Interviewer: The target is FlgN protein from Desulfobotulus: MTLTKELQGLYNEKIACFENLLSVLDKEADILKSGDVAPLWPLAEEKQKAAGAIMEVRERIKQVMVRAGRPLDVEAIHFQPQMLKDRLSHGEQADLEPFFLKTEDLGQQVRSAADANITYVSLCLDVVGEMMSVFMRPQKQAGYDRSRHMAGTGNGYVNRRV

The starting binder is a nanobody: QVQLVESGGGLVQAGGSLRLSCAASRRISDLHAMAWFRQAPGKEREFVAKILPRRGSTTYGDSVKGRFTISRDKGKNTVYLQMDSLKPEDTAVYYCAAQEGFAGVFSESDYDYWGQGTQVTVSS

The predicted pose of the binder on its target:
Amino acid sequence: MTLTKELQGLYNEKIACFENLLSVLDKEADILKSGDVAPLWPLAEEKQKAAGAIMEVRERIKQVMVRAGRPLDVEAIHFQPQMLKDRLSHGEQADLEPFFLKTEDLGQQVRSAADANITYVSLCLDVVGEMMSVFMRPQKQAGYDRSRHMAGTGNGYVNRRV
Amino acid sequence: QVQLVESGGGLVQAGGSLRLSCAASRRISDLHAMAWFRQAPGKEREFVAKILPRRGSTTYGDSVKGRFTISRDKGKNTVYLQMDSLKPEDTAVYYCAAQEGFAGVFSESDYDYWGQGTQVTVSS
């Protein structure tokens, strides 16, 4: 099996992994909008498994490149498509171009879907924070303006301070 | 909590076509994946094809790629397997399967719900 054919197979797997992750992120968005958060627990595990599958494919790409005598000097989490492209001939790059383009598109869709879900959670947390500040104030009942605070700042879970 | 009912199996000449259906008892968009597996006499159950009902994305086993097409109709809560260019080697019981949530793709242990199966026989 040629290097190009082996990489094409791995890129087909990577595409499938991105599609799986996108489907899970779509489900997350629906759960968040429903207001019933109980399903988020098993969904977090699904997200982790789907993201882990992408990392496993990246590692296998690295191993294929080691066997080809063209190792990638990068950890899987820091993998960038240009690092692989830099190790390929012009003809090999041309053969893989459709796979690179599809993967880049799917990667952007994943980032967009994940960011949208984070933003939605942040808006929910801002509303809760506004309601808590109203109930915790020592002053009069100035807390009845919550309806205007649905478009608050982004305080996502990923930006939690310890 | 999902019932899957296969239909469309039967006897067909080599080179012919069949279309299998799998009707689900609830919305397939609530499932992560639906798949077809097959088991020939004396052999292990083999992955055939998978579809993600929400996005329509598909995955195929190597032995059927280019000949079989999986599709879905969300309105009917049904998944289809169009089998073209059938060979005697495709003779098997075909099972519909479903995943509640993502667990994997190719192993029968990755799937939570199973149909009873439908026989496909390809004569030479």

How does it sit?

Designer: Against the target's helices, mainly through CDR2. Numbered sequentially, not by an antibody scheme, binder R54 and R55 form salt bridges with target D30 and D26, respectively. Binder H32 in CDR1, K50, L52 and S57 in CDR2, and F102 in CDR3 gather around target E19 and N20. All structures and binding outcomes here are computed, not measured.

Interviewer: Binder H32 hydrogen-bonds to target N20, and L52 rests against target E19 and N20. What does H32I+L52F do to the strength of the complex?

Designer: It is predicted to weaken it, so the starting design remains the incumbent. No reliable pose emerges, and neither substitution can be blamed individually.

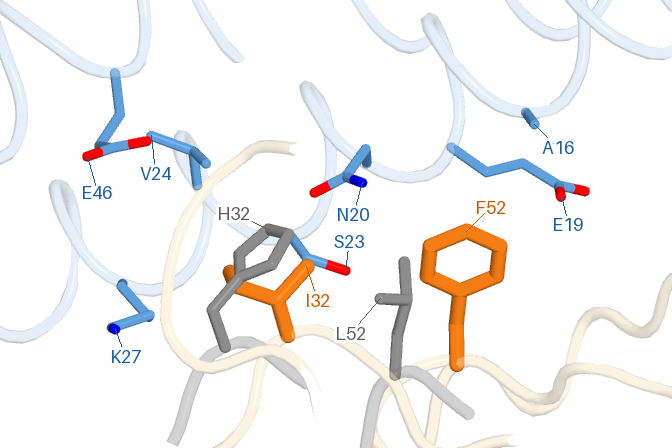
H32I+L52F near target E19 and N20, with old side chains gray, new ones orange and target residues blue. Dashes in these pictures mark polar contacts in a single prediction; the text goes by what most predictions agree on, which may be fewer bonds.

Interviewer: Binder F106, in CDR3, has no consistent target contact. How would binding shift with F106W?

Designer: It is predicted to strengthen, making this variant the incumbent. Tryptophan only grazes target N12, but the binder repositions: its K50 forms a salt bridge with target E19, its H32 hydrogen-bonds to target S23, and both lose their hydrogen bonds to N20. The benefit may come from that rearrangement.

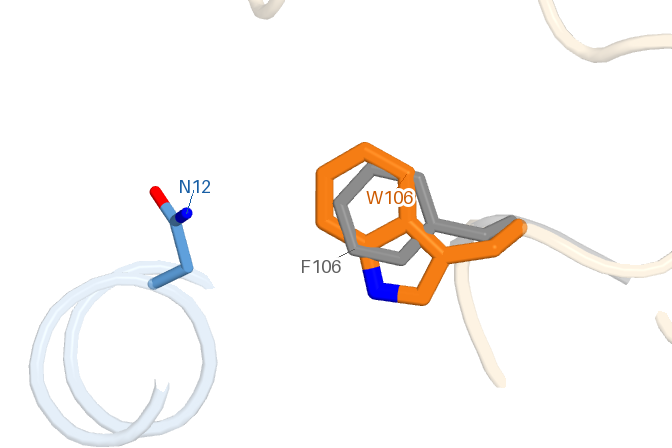
F106W beside target N12, with the old binder laid onto the new pose.

Interviewer: With binder H32 now bonded to target S23, would H32F be a gain or a loss?

Designer: A predicted loss. Phenylalanine lies against target E19, N20 and S23, but that packing may not repay the missing hydrogen bond in this design.

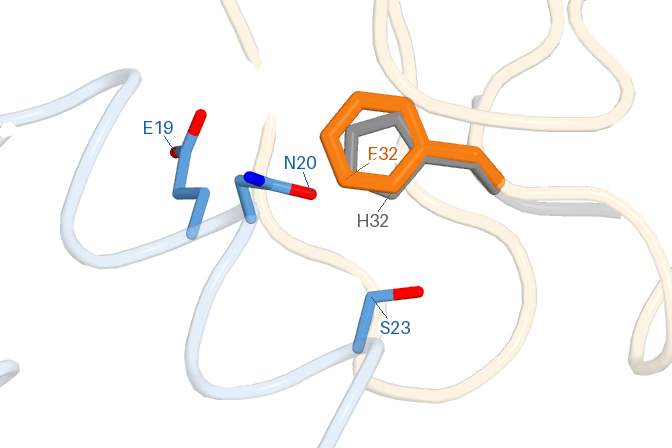
H32F beside target E19, N20 and S23.

Interviewer: Binder R55 touches target L22 and pairs with D26, while G101 in CDR3 has no regular partner. Should I prioritize R55I+G101R?

Designer: No particular reason; predicted binding is about the same, so the incumbent stays. Isoleucine meets target E19 and L22, and the new arginine pairs with target E46. That salt bridge may offset losing the old one and several hydrogen bonds.

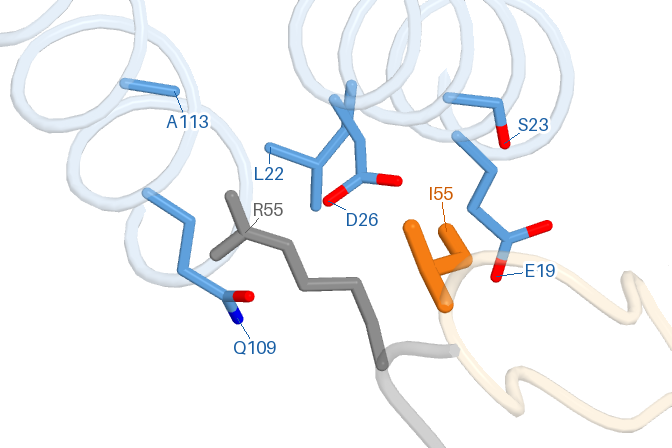
R55I near target E19, L22 and D26.

Interviewer: Binder F102 covers target A16 and N20. What does F102G do to the complex?

Designer: It weakens it greatly in the prediction, leaving no dependable pose. Glycine removes the ring and makes the loop more flexible, and both could be costly.

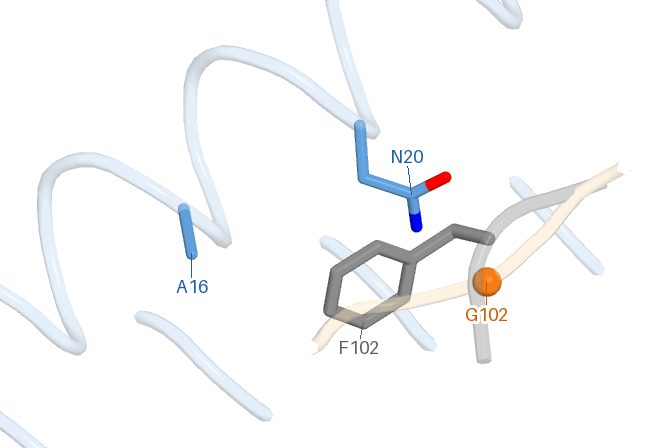
F102G beside target A16 and N20.

Interviewer: Binder V105, in CDR3, just brushes target A16. How would binding shift with V105S?

Designer: It is expected to weaken. Serine brushes the same alanine, so the contacts do not explain the decline.

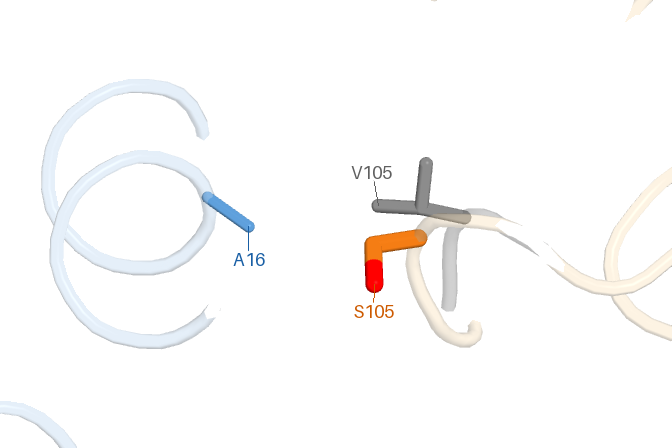
V105S beside target A16.

Interviewer: Binder R54 forms salt bridges with target D26 and D30. Would R54Y be a gain or a loss?

Designer: A large predicted loss. Tyrosine contacts target D26 and K27 and hydrogen-bonds to D30, but a neutral ring is probably a poor replacement for a positive charge beside two acids. The pose also moves, and binder K50 loses its salt bridge.

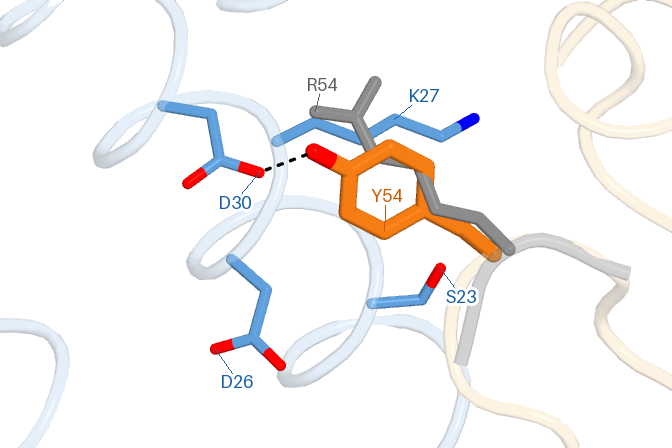
R54Y near target D26, K27 and D30, with the old binder laid onto the new pose.

Interviewer: Binder L52 leans on target E19, and W106 skims target N12. Should I prioritize L52Y+W106S?

Designer: No; predicted binding falls sharply, and the placement is uncertain. Tyrosine might crowd CDR2, or losing tryptophan might undo the earlier rearrangement.

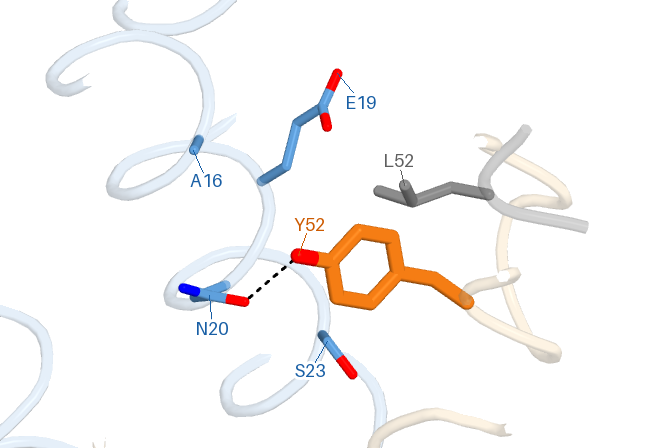
L52Y near target E19, N20 and S23.

Interviewer: Binder T59, in CDR2, lightly contacts target E19 and K102, while F102 covers target A16 and N20. What does T59S+F102S do to the complex?

Designer: The modelled complex is much weaker, with no clear pose. Losing the ring is a plausible cause, given F102G, though T59S may contribute.

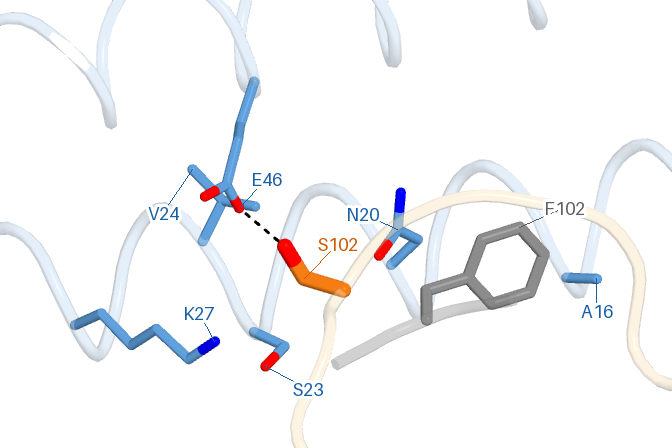
F102S near target A16 and N20.

Interviewer: How would binding shift with H32Y, replacing the histidine bonded to target S23?

Designer: It is predicted to weaken. Tyrosine rests on target N20 and S23 without restoring that bond, perhaps because its hydroxyl sits too far out.

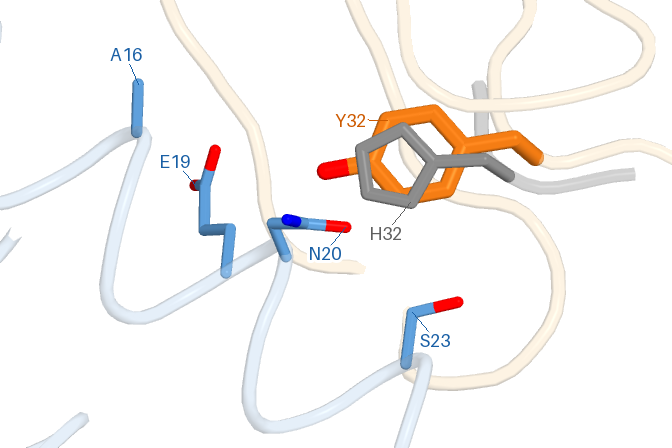
H32Y near target N20 and S23.

Interviewer: Binder R54 bridges target D26 and D30, and binder G101 makes no lasting contact. Would R54T+G101L be a gain or a loss?

Designer: A large computed loss, without a trustworthy pose. Threonine is short and uncharged, so the missing salt bridges are a likely cause, as with R54Y. Leucine could also disturb CDR3.

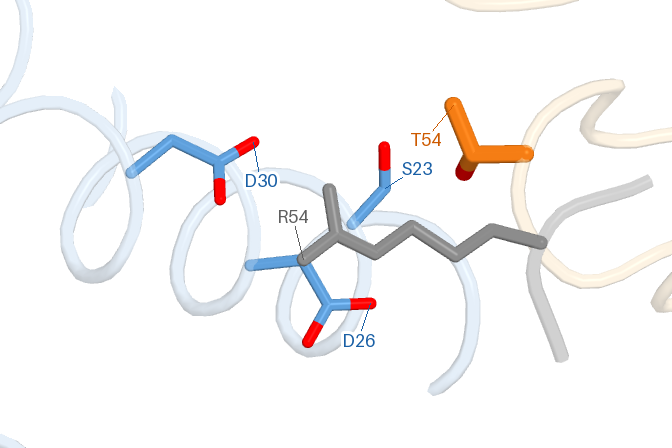
R54T near target S23, D26 and D30.

Interviewer: Should I prioritize F102L, which replaces the binder's ring over target A16 and N20?

Designer: No; predicted binding falls, though less than with glycine. Leucine keeps contact with target N20 but not A16, and in the shifted pose binder R54 loses its salt bridge to target D26. A smaller hydrophobic group seems to replace the ring only partly.

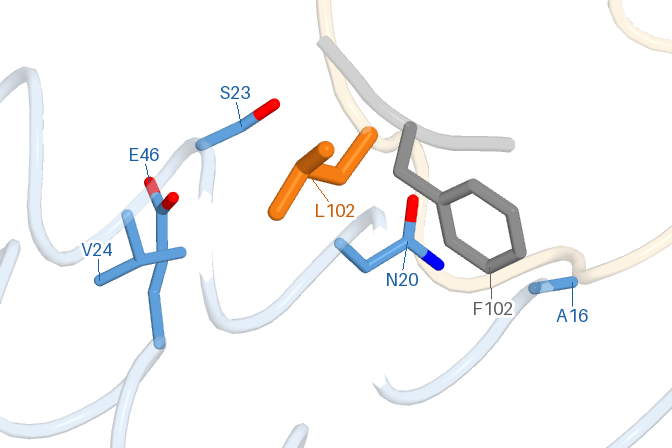
F102L near target A16 and N20.

Interviewer: Binder R55 meets target L22 and D26, and binder F102 lies over target A16 and N20. What does R55F+F102L do to the complex?

Designer: It is predicted to weaken it severely, and no convincing pose appears. The drop exceeds that of F102L alone, suggesting that R55F adds its own cost, perhaps by leaving target D26 with less positive charge nearby.

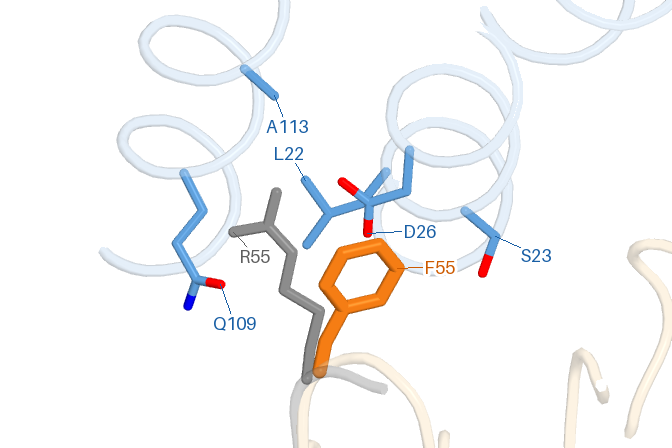
R55F near target L22 and D26, with the variant laid onto the earlier design's pose.

Interviewer: Both binder arginines pair with target D26, and R54 also reaches target D30. How would binding shift with R54E+R55N?

Designer: It is expected to weaken greatly, with the placement unresolved. Both positive charges disappear, and glutamate probably repels the target's aspartates, although the two effects cannot be separated.

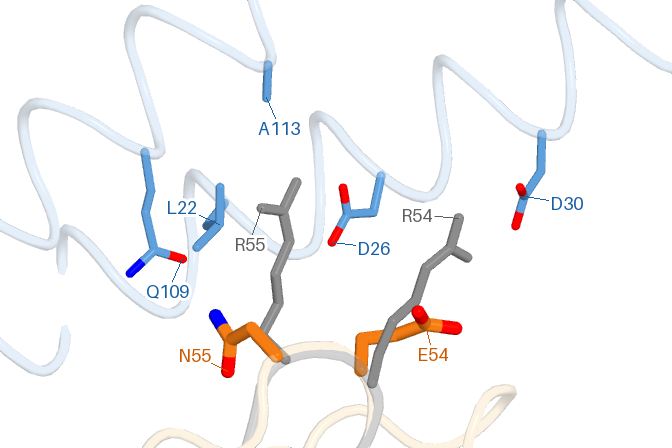
R54E+R55N near target L22, D26 and D30, with the variant laid onto the earlier design's pose.

Interviewer: Binder R55 engages target L22 and D26, whereas E100 in CDR3 has no settled partner. Would R55Y+E100F be a gain or a loss?

Designer: A heavy predicted loss, again with no reliable pose. Tyrosine cannot keep the salt bridge, and phenylalanine might alter CDR3. Either could be responsible.

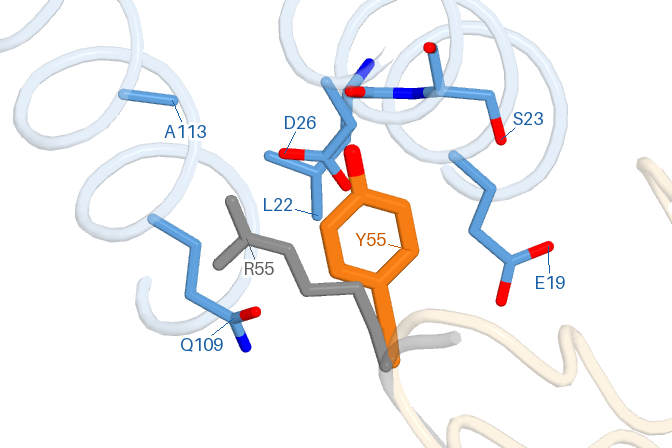
R55Y near target L22 and D26, with the variant laid onto the earlier design's pose.

Interviewer: Binder L52 rests against target E19. Should I prioritize L52T?

Designer: Yes; predicted binding rises, and L52T joins F106W in the incumbent. Threonine still lies against target E19, and binder S57 gains a hydrogen bond to target K102. A smaller, polar side chain may suit these charged surroundings and let CDR2 settle. That would fit the losses with aromatic rings here, though those came with other substitutions.

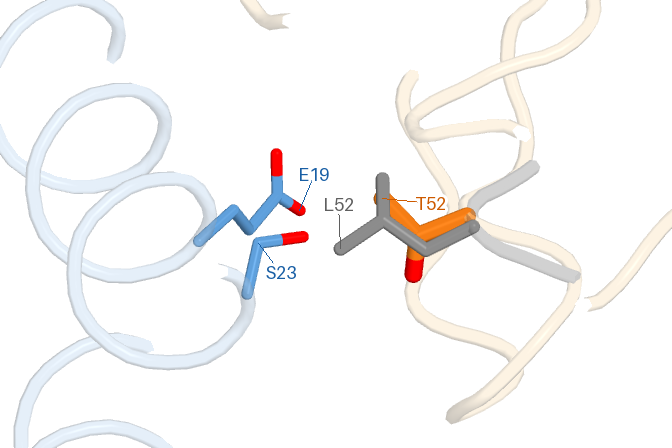
L52T near target E19 and S23.

Interviewer: Binder H32 now touches target E19 while bonding to S23, and binder G101 still lacks a partner. What does H32F+G101N do to the complex?

Designer: It strengthens the modelled complex, so both substitutions enter the incumbent. Phenylalanine covers target E19, N20 and S23, and asparagine hydrogen-bonds to target K27. H32F alone was a predicted loss, so the new bond may tip the balance. But L52T is now present too, and no variant isolates G101N, so the credit stays with the pair.

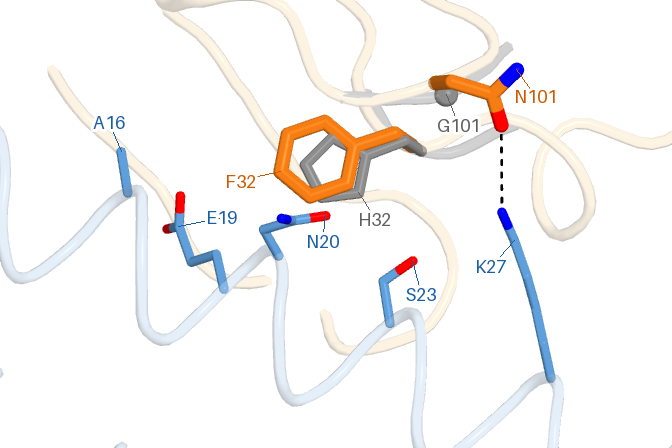
H32F+G101N near target E19, N20, S23 and K27.

Interviewer: Binder R55 still touches target L22 and pairs with D26. How would binding shift with R55S?

Designer: It is predicted to fall steeply, leaving the pose in doubt. Serine probably supplies neither the packing nor the charge. By contrast, the roughly neutral R55I+G101R kept contact with target L22 and added a salt bridge elsewhere.

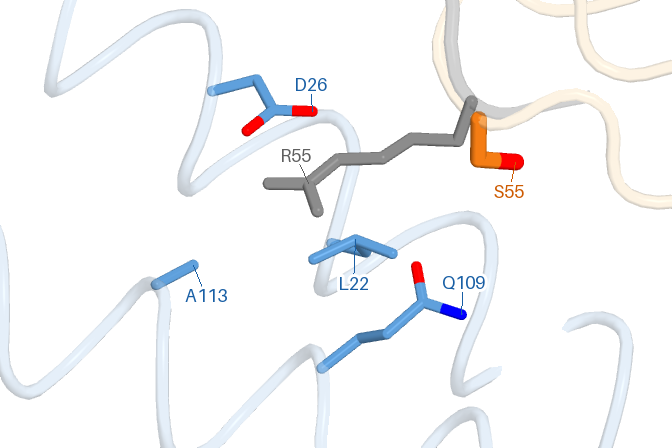
R55S near target L22 and D26, with the variant laid onto the earlier design's pose.

Interviewer: Which design comes out best overall?

Designer: The one carrying H32F+L52T+G101N+F106W. It is predicted to bind far better than the start, and its interface is modelled with confidence.

Its sequence is: QVQLVESGGGLVQAGGSLRLSCAASRRISDLFAMAWFRQAPGKEREFVAKITPRRGSTTYGDSVKGRFTISRDKGKNTVYLQMDSLKPEDTAVYYCAAQENFAGVWSESDYDYWGQGTQVTVSS

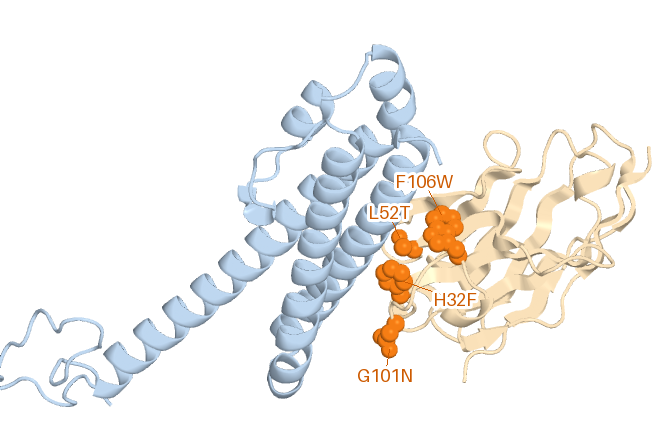
The final complex, with the target pale blue, the binder pale orange and side chains that differ from the start as orange spheres.

Interviewer: What does this target want from a binder?

Designer: The predictions favor positive charge in CDR2 facing the target's acids: binder K50 against target E19, R54 against D26 and D30, and R55 against D26, with its long side chain also reaching target L22. Between them, they favor small polar residues. Binder T52 rests on target E19, binder S57 hydrogen-bonds to target E19 and K102, and the backbone of binder T58 bonds to that same lysine.

In CDR3, they favor phenylalanine at 102 over target A16 and N20, tryptophan at 106 beside target N12, and valine rather than serine at 105. Phenylalanine at binder position 32 comes out ahead only alongside T52 and N101, whose amide reaches target K27.

They argue against removing the charge at binder position 54, shrinking the ring at 102, or replacing R55 without compensating contacts. Bulky rings at 52 also look unfavorable, though that evidence comes only from paired substitutions.